Client: The target is a fimbrial protein from Pantoea: MFSKATTLSSLLCGLLLGCLFARDAVAGDPSDRARVTVEGRILDTPCTIDPGSQEQTIRMGATPVGIIARDGAGQPVPFTVRLRDCVLQRFDRRLPDWQGLSITFDGVSDGEDFATKGAAGGVALRISDADGHRAVPGKRLPGMQLVQGDQALAFTLQLVSNHQPLVKGDYHAVIHFGISYF

The starting nanobody, numbered sequentially along its chain, is: QVQLQESGGGLVQPGGSLRLSCAASGDDPDIFLMGWYRQAPGHQRELVAVKYSGGGEIYTESVKGRFTISRDNARKMVYLQMNSLKPEDTAVYYCNAFGIDRRPSDGGVEQYWGQGTQVTVSS

In silico complex, binder last:
Amino acid sequence: MFSKATTLSSLLCGLLLGCLFARDAVAGDPSDRARVTVEGRILDTPCTIDPGSQEQTIRMGATPVGIIARDGAGQPVPFTVRLRDCVLQRFDRRLPDWQGLSITFDGVSDGEDFATKGAAGGVALRISDADGHRAVPGKRLPGMQLVQGDQALAFTLQLVSNHQPLVKGDYHAVIHFGISYF
Amino acid sequence: QVQLQESGGGLVQPGGSLRLSCAASGDDPDIFLMGWYRQAPGHQRELVAVKYSGGGEIYTESVKGRFTISRDNARKMVYLQMNSLKPEDTAVYYCNAFGIDRRPSDGGVEQYWGQGTQVTVSS
């Protein structure tokens, strides 16, 4: 029974190390195969959203607190949502061509603007379309003309006062969008 | 390429009026936002007013009720009517525009600046 405790500890360590090494070995063993799940959907939609527009980070830069206190808002920062390979003709040729689109931005609201997270306080984010219509969280913006081929939809972001006490600091928000075609 | 040319600056007495004009010329990206920024000596450039192609407007608080931005989309012109001018309005006023570049490269947003026009409010 001498060193049996050491042998038992070695067996437990060997089992743990074996599991780690078996992970690596299992990756190349014919009896253990990697599974790739493929799923997809065919939709009757006129456009593909550009991958760079599906997830993008808009850097607002530094806005002096005094600008927000004085003006209630910072300068507009433009961004785009890009559509690729738009085809106005329907798959079913009896249907009329696609006429337009509408976009909805959604996220945590702060009144009619988007809430921020982080150390900064007393601010919200405002999105406006190219015509100056405010994007209210979860509400559809006015319809836009759909163009054959590639198209860029232009918007602006503004950091705005939400009329609560201003607190310096970093902020961020996650805002989603969806596009409806008609 | 778009070029922006300002005009209409000058010297005016307090309480006076000026009208700034800006003409866009050159290649024709879709210009969706035009406006005015200003820079006083020793200060950073700041927003004055912008106008969206569809009619939306933004003003800095200090000019609301005194300044009016207007736009002629067909002529690619933006105007700033400045009334009730104050010494603190003294600055170089810059025309600014954003356009959508639809060419193949990346279809992004292009920013354009004018050279600036001096506005001086002094007795």
């Amino acid at each position: 029974m001498f060193s049996k405790a050491t042998t038992l500890s070695s067996l437990l360590c060997g089992l743990l190390l074996g599991c780690l090494f078996a992970r690596d070995a299992v990756a190349g063993d014919p009896s253990d195969r990697a599974r790739v799940t493929v799923e997809g959907r065919i939709l009757d939609t006129p456009c593909t959203i550009d991958p760079g527009s599906q997830e993008q980070t808009i850097r607002m830069g530094a806005t002096p607190v005094g600008i927000i206190a004085r003006d209630g808002a910072g300068q507009p920062v433009p961004f785009t949502v890009r559509l690729r390979d738009c085809v106005l003709q329907r798959f079913d040729r009896r249907l009329p061509d696609w006429q337009g689109l509408s976009i909805t931005f959604d996220g945590v609201s702060d009144g009619e603007d988007f809430a921020t997270k982080g150390a900064a306080g007393g601010v919200a984010l405002r999105i406006s379309d190219a015509d100056g219509h405010r994007a209210v969280p979860g509400k559809r913006l006015p319809g836009m003309q759909l163009v054959q081929g590639d198209q860029a939809l232009a918007f602006t972001l503004q950091l705005v006062s939400n009329h609560q006490p201003l607190v310096k600091g970093d902020y961020h928000a996650v805002i989603h969008f969806g596009i409806s075609y008609f | 390429q778009v070029q922006l040319q300002e005009s209409g600056g000058g010297l005016v007495q307090p309480g006076g009026s000026l009208r700034l004009s800006c003409a866009a010329s050159g290649d024709d990206p879709d210009i969706f936002l035009m406006g005015w920024y200003r820079q006083a000596p020793g200060h950073q450039r700041e927003l004055v007013a912008v106008k969206y192609s569809g009619g939306g407007e933004i003003y800095t608080e200090s000019v609301k009720g005194r300044f009016t931005i207007s736009r002629d989309n067909a002529r690619k012109m933006v105007y700033l009517q400045m009334n009730s001018l104050k010494p603190e309005d003294t600055a170089v006023y810059y025309c600014n525009a954003f356009g959508i570049d639809r060419r193949p490269s990346d279809g992004g947003v292009e920013q354009y600046w004018g050279q600036g026009t001096q506005v001086t409010v002094s007795s």

Consultant: Every structure and binding outcome here is computed, not measured.

Client: The first round is Ser53Leu + Ile58His + Asp106Gln. Does it gain or lose affinity?

Consultant: In the binder's CDR2, Ser53 grazes target Ala130 and Asp131, and Ile58 grazes target Gln158. CDR3's Asp106 has no steady partner. The variant loses predicted affinity heavily, so the parent stays. No reliable pose emerges; leucine may crowd the target loop, but any of the mutations could be responsible.

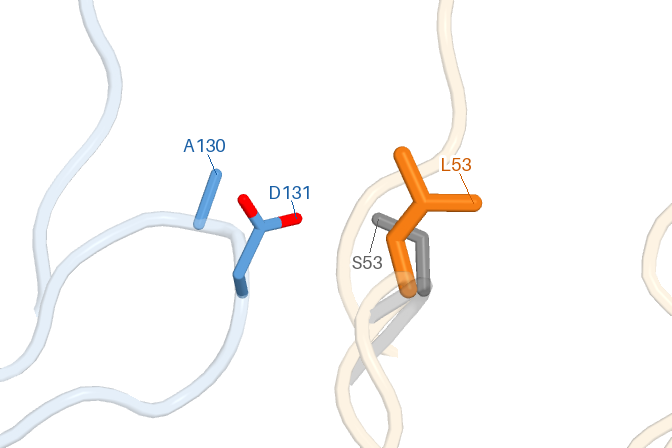
Ser53Leu, with the old side chain gray, the new one orange, and target Ala130 and Asp131 blue. Each close-up shows one of several predicted models, with close polar atoms joined by dashes; the description keeps to bonds found in a majority of the models.

Client: Which direction does binding move with Tyr52Lys + Ile100Val?

Consultant: CDR2's Tyr52 lies against target Ser128 and Ala130 through Gly132, and hydrogen-bonds to Thr156. CDR3's Ile100 rests on target Ala152 and Ala154. Predicted binding stays about flat, and the parent is kept. Lys52 hydrogen-bonds to target Ser128, Thr156 and the Asp129 backbone, perhaps compensating for the missing ring, while Val100 shifts to target Thr80.

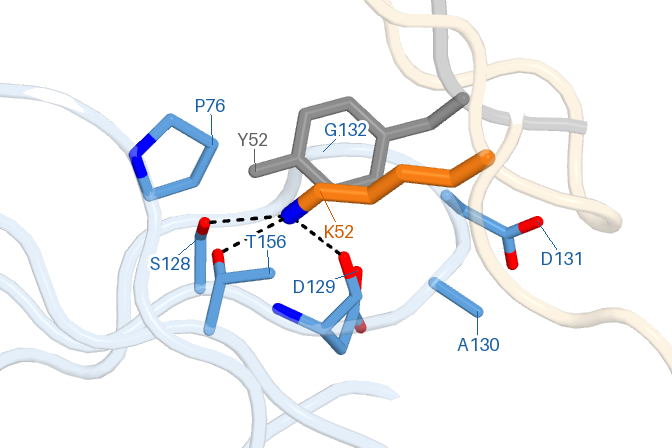
Tyr52Lys beside target Ser128, Asp129 and Thr156.

Client: Is Gly55Lys + Phe98Gln better, worse or a tie?

Consultant: CDR2's Gly55 brushes target Asp131, and CDR3's Phe98 leans on target Pro78. Far worse, by prediction, so it is dropped. No dependable pose remains. Polar glutamine may suit the proline's nonpolar ring poorly, though the lysine could also contribute.

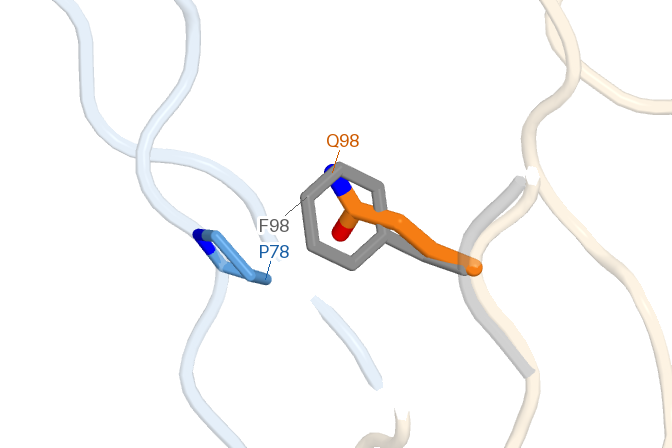
Phe98Gln laid onto the parent's pose, beside target Pro78.

Client: Does Phe98Met + Ser105Arg + Gly107Ala gain or lose affinity?

Consultant: All sit in CDR3: Phe98 covers target Pro78, Ser105 lacks a steady contact, and Gly107 skims target Arg82. It gains predicted affinity and becomes the parent. Met98 keeps the proline contact, suggesting that an aromatic ring is unnecessary. Arg105 and Ala107 only graze target Arg84 and Arg82, respectively, so the contacts leave the gain unexplained.

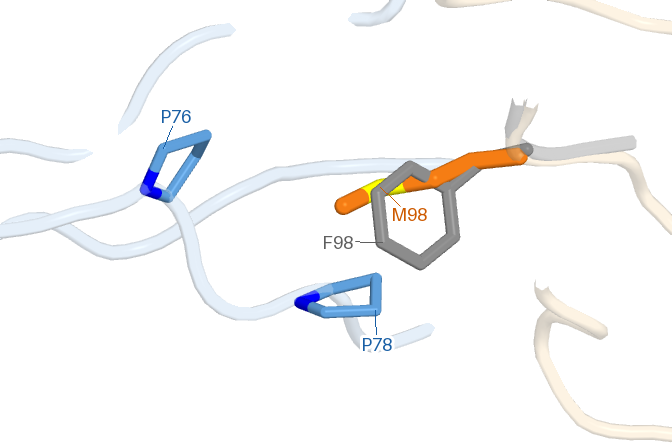
Phe98Met beside target Pro76 and Pro78.

Client: Which way does binding go with Phe32Asn + Gly56Thr + Ile58Val?

Consultant: CDR1's Phe32 rests on target Ala130 and Ala154. Binder Gly56 lightly touches target Asp131 and Gly132, as Ile58 does target Gln158. Sharply downward, in the prediction; the parent stays. There is no trustworthy pose. Losing hydrophobic cover over the alanines is a plausible cause, but is not isolated.

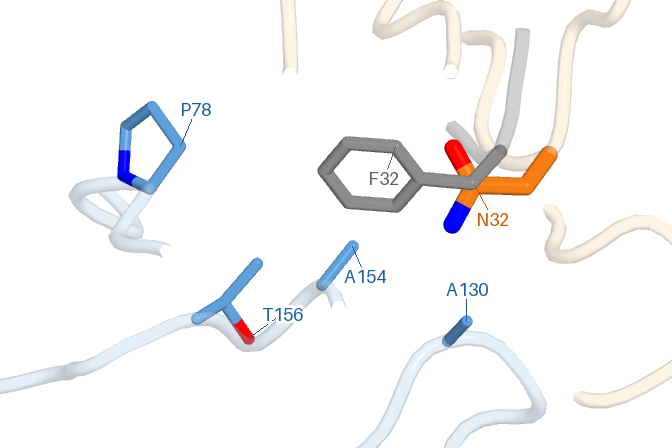
Phe32Asn beside target Ala130 and Ala154.

Client: How would you tag Gly56Val + Gly108Glu: better, worse or tie?

Consultant: Binder Gly56 only skims target Asp131 and Gly132, and CDR3's Gly108 skims target Thr80 and Arg82. Better, as modelled, and both mutations carry forward. Val56 presses against target Gly132, and Glu108 forms a salt bridge with target Arg82. Binder Ser53 also gains a hydrogen bond to target Asp131. Added packing and charge pairing may both help.

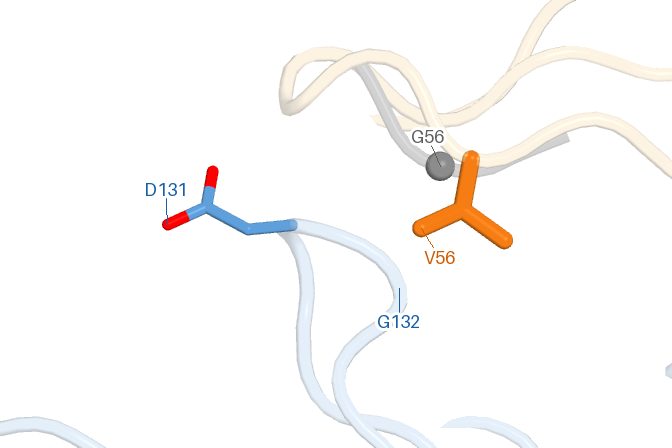
Gly56Val beside target Asp131 and Gly132.

Client: Is affinity gained or lost with Glu57Ala + Asp106Asn?

Consultant: CDR2's Glu57 has no stable partner, and binder Asp106 grazes target Arg82. Neither; predicted affinity is roughly conserved, and the parent stays. Ala57 remains free and Asn106 merely brushes target Arg82 and Arg84, suggesting that neither charge matters much in this parent.

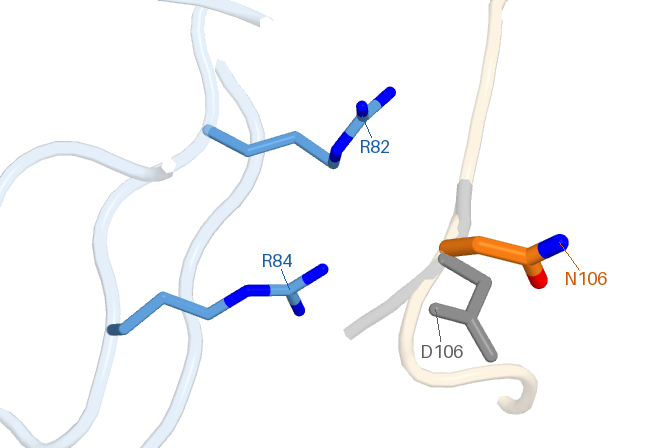
Asp106Asn beside target Arg82 and Arg84.

Client: Where does binding move with Tyr52Met + Val56Ala + Ile100Val?

Consultant: Binder Tyr52 hydrogen-bonds to target Thr156 and, with Val56, covers target Gly132. Binder Ile100 meets target Ala152 and Ala154. Predicted binding falls steeply, so nothing is kept. No reliable pose forms. Ile100Val appeared in an earlier tie, which casts suspicion on losing tyrosine's ring and hydroxyl while also trimming Val56.

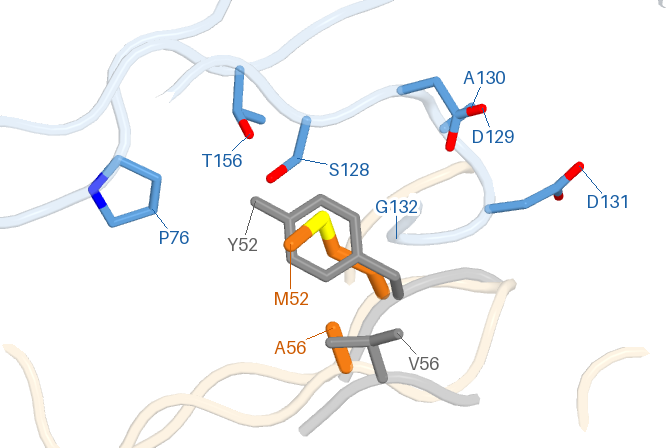
Tyr52Met + Val56Ala beside target Ser128, Gly132 and Thr156.

Client: Better, worse or tie for Tyr52Leu + Ser53Lys?

Consultant: Binder Tyr52 spans target Ser128, Asp131, Gly132 and Thr156, while Ser53 hydrogen-bonds to target Asp131 and the Ala130 backbone. Far worse in the prediction, and the parent stands. The pose is uncertain, but leucine's side chain cannot hydrogen-bond, and lysine may be too long for serine's place despite the nearby acid.

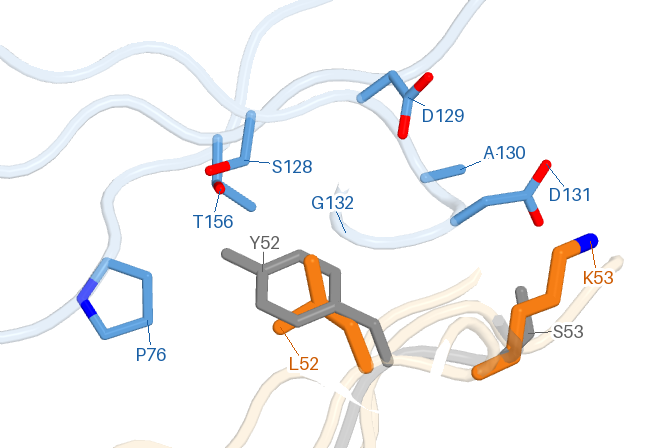
Tyr52Leu + Ser53Lys beside target Ala130, Asp131 and Thr156.

Client: Does Ile31Leu + Pro104Gly gain or lose affinity?

Consultant: Neither CDR1's Ile31 nor CDR3's Pro104 touches the target steadily. It gains computed affinity and is the new parent. Leu31 still has no partner, and Gly104 just grazes target Asp150 and Ala152. However, binder Arg102 now makes a backbone-to-backbone hydrogen bond with target Ala152, binder Arg103 meets target Val147, and binder Ile100 reaches target Thr80. Removing the rigid proline may let CDR3 settle along the target strand, though Leu31 could contribute.

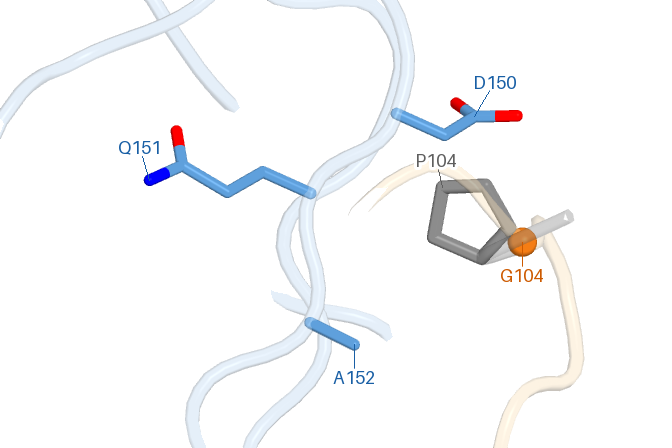
Pro104Gly beside target Asp150, Gln151 and Ala152.

Client: Which direction does Gly54Asp + Asp101Tyr take binding?

Consultant: CDR2's Gly54 brushes target Asp131, and CDR3's Asp101 brushes target Ala152. Far downward, as modelled; the parent remains. With no convincing pose, the cause is uncertain: Asp54 may repel target Asp131, or the bulky tyrosine may disturb CDR3.

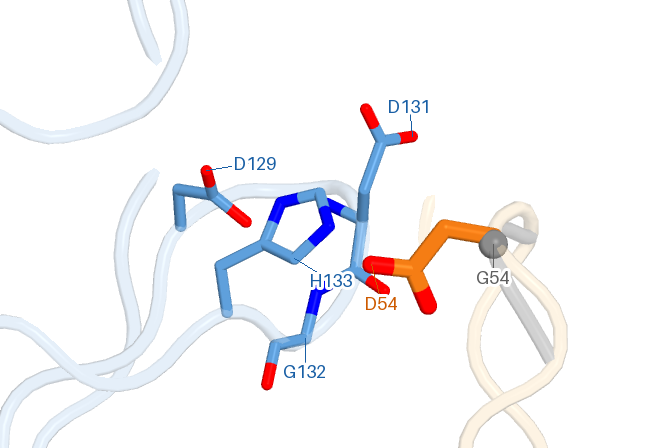
Gly54Asp laid onto the parent's pose, near target Asp129 and Asp131.

Client: Which tag fits Tyr52Trp + Gly55His: better, worse or tie?

Consultant: Binder Tyr52 covers the target's Asp131 loop and bonds to its Thr156, while Gly55 skims that aspartate. A predicted tie, so the parent is retained. Trp52 gives up the hydrogen bond but adds packing against target Pro76 and Ala130, possibly an even trade. His55 makes little contact.

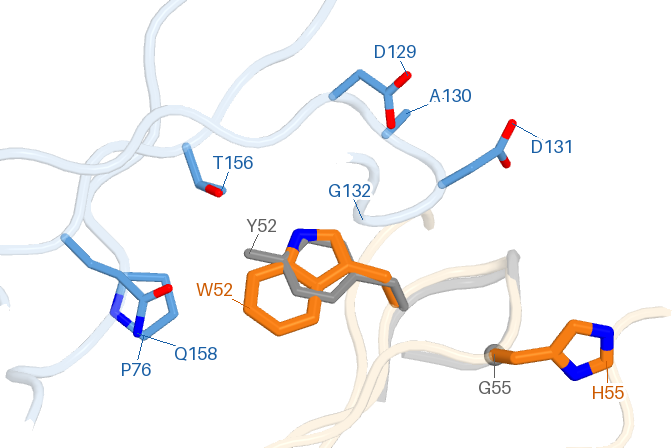
Tyr52Trp + Gly55His beside target Pro76, Ala130 and Asp131.

Client: Does affinity rise or fall with Ser53Phe + Arg102Tyr + Arg103Ala?

Consultant: Binder Ser53 hydrogen-bonds to target Ala130 and Asp131, Arg102 pairs backbones with target Ala152, and Arg103 lies against target Val147. Much predicted affinity is lost, and the variant is discarded. Phe53 and Tyr102 only graze the old partners, and Ala103 loses contact. Weakening CDR2 and CDR3 together probably explains the drop.

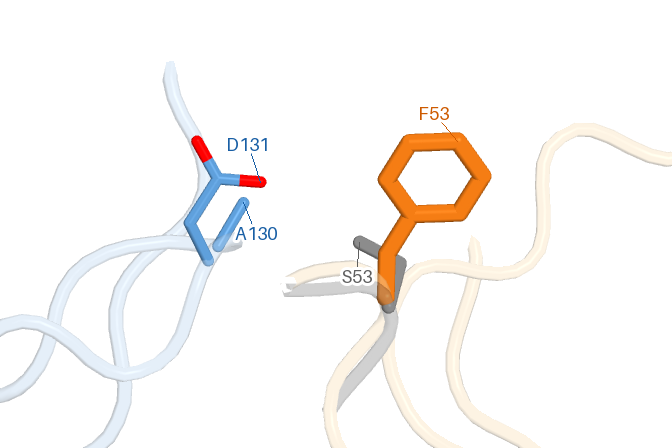
Ser53Phe beside target Ala130 and Asp131.

Client: Which way does binding move with Arg103Leu + Ala107Leu?

Consultant: Binder Arg103 rests on target Val147, and Ala107's backbone hydrogen-bonds to target Arg82. Downward, by prediction, so the parent holds. Leu103 has no steady partner, while Leu107 settles against target Asp150, Gln151 and Ala152. Binder Arg102 loses its backbone bond, suggesting that the new packing comes with a displaced loop.

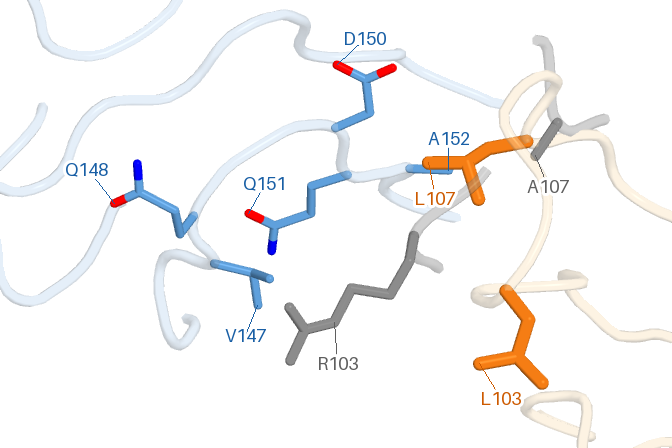
Arg103Leu + Ala107Leu beside target Val147, Asp150 and Ala152.

Client: Is Arg105Lys + Ala107Val better, worse or a tie?

Consultant: In this parent, Arg105 forms salt bridges with target Asp85 and Asp150 and lies against target Arg84 despite their like charge. Ala107's backbone bonds to target Arg82. Far worse, as computed, and neither mutation is kept. Val107 retains its bond, but Lys105 only brushes target Arg82 and Arg84, and binder Arg102 and Arg103 lose their holds. Lysine may not bridge the acids as arginine's broad tip does, or branched valine may distort the loop.

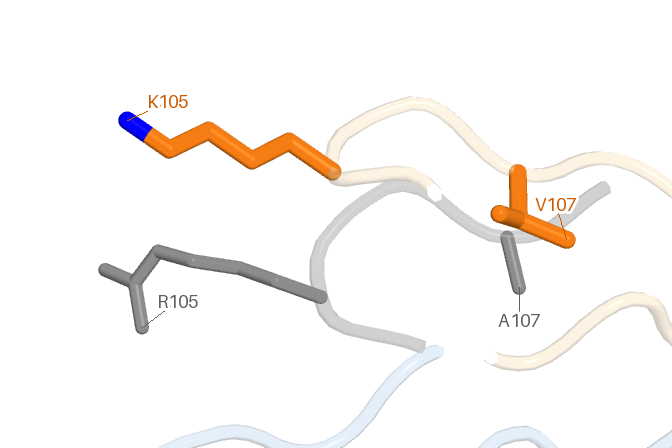
Arg105Lys + Ala107Val, with the parent laid onto the new pose and no target residue close enough to draw.

Client: Which design comes out best overall?

Consultant: The one carrying Ile31Leu + Gly56Val + Phe98Met + Pro104Gly + Ser105Arg + Gly107Ala + Gly108Glu. Its interface is confidently modelled, and it is predicted to bind far better than the start: QVQLQESGGGLVQPGGSLRLSCAASGDDPDLFLMGWYRQAPGHQRELVAVKYSGGVEIYTESVKGRFTISRDNARKMVYLQMNSLKPEDTAVYYCNAMGIDRRGRDAEVEQYWGQGTQVTVSS

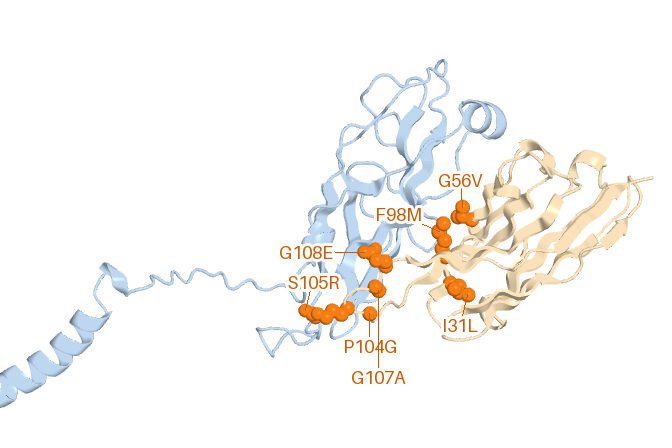
The final complex, target pale blue and binder pale orange, with side chains that differ from the start as orange spheres.

Client: What does this target want from a binder?

Consultant: The predictions favor a hydrophobic center, with binder Phe32, Leu33, Met98, Ile100 and Val109 covering target Pro76, Pro78, Ala130, Ala152 and Ala154. Around it they favor complementary charges: binder Glu46, Asp106 and Glu108 meet target Arg70, Arg84 and Arg82, respectively, and binder Arg105 meets target Asp85 and Asp150.

In CDR2, they favor a small hydrogen-bonding serine at 53, valine at 56, and an aromatic or long hydrogen-bonding side chain at 52. In CDR3, they favor glycine at 104 and alanine at 107, in a loop whose backbone pairs with target Ala152 and whose Arg103 reaches target Val147.

They disfavor variants with bulk at binder positions 53 or 107, leucine or methionine at 52, polar amides at 32 or 98, aspartate at 54, or lysine at 105. Since the mutations always come in combination, each preference remains an inference.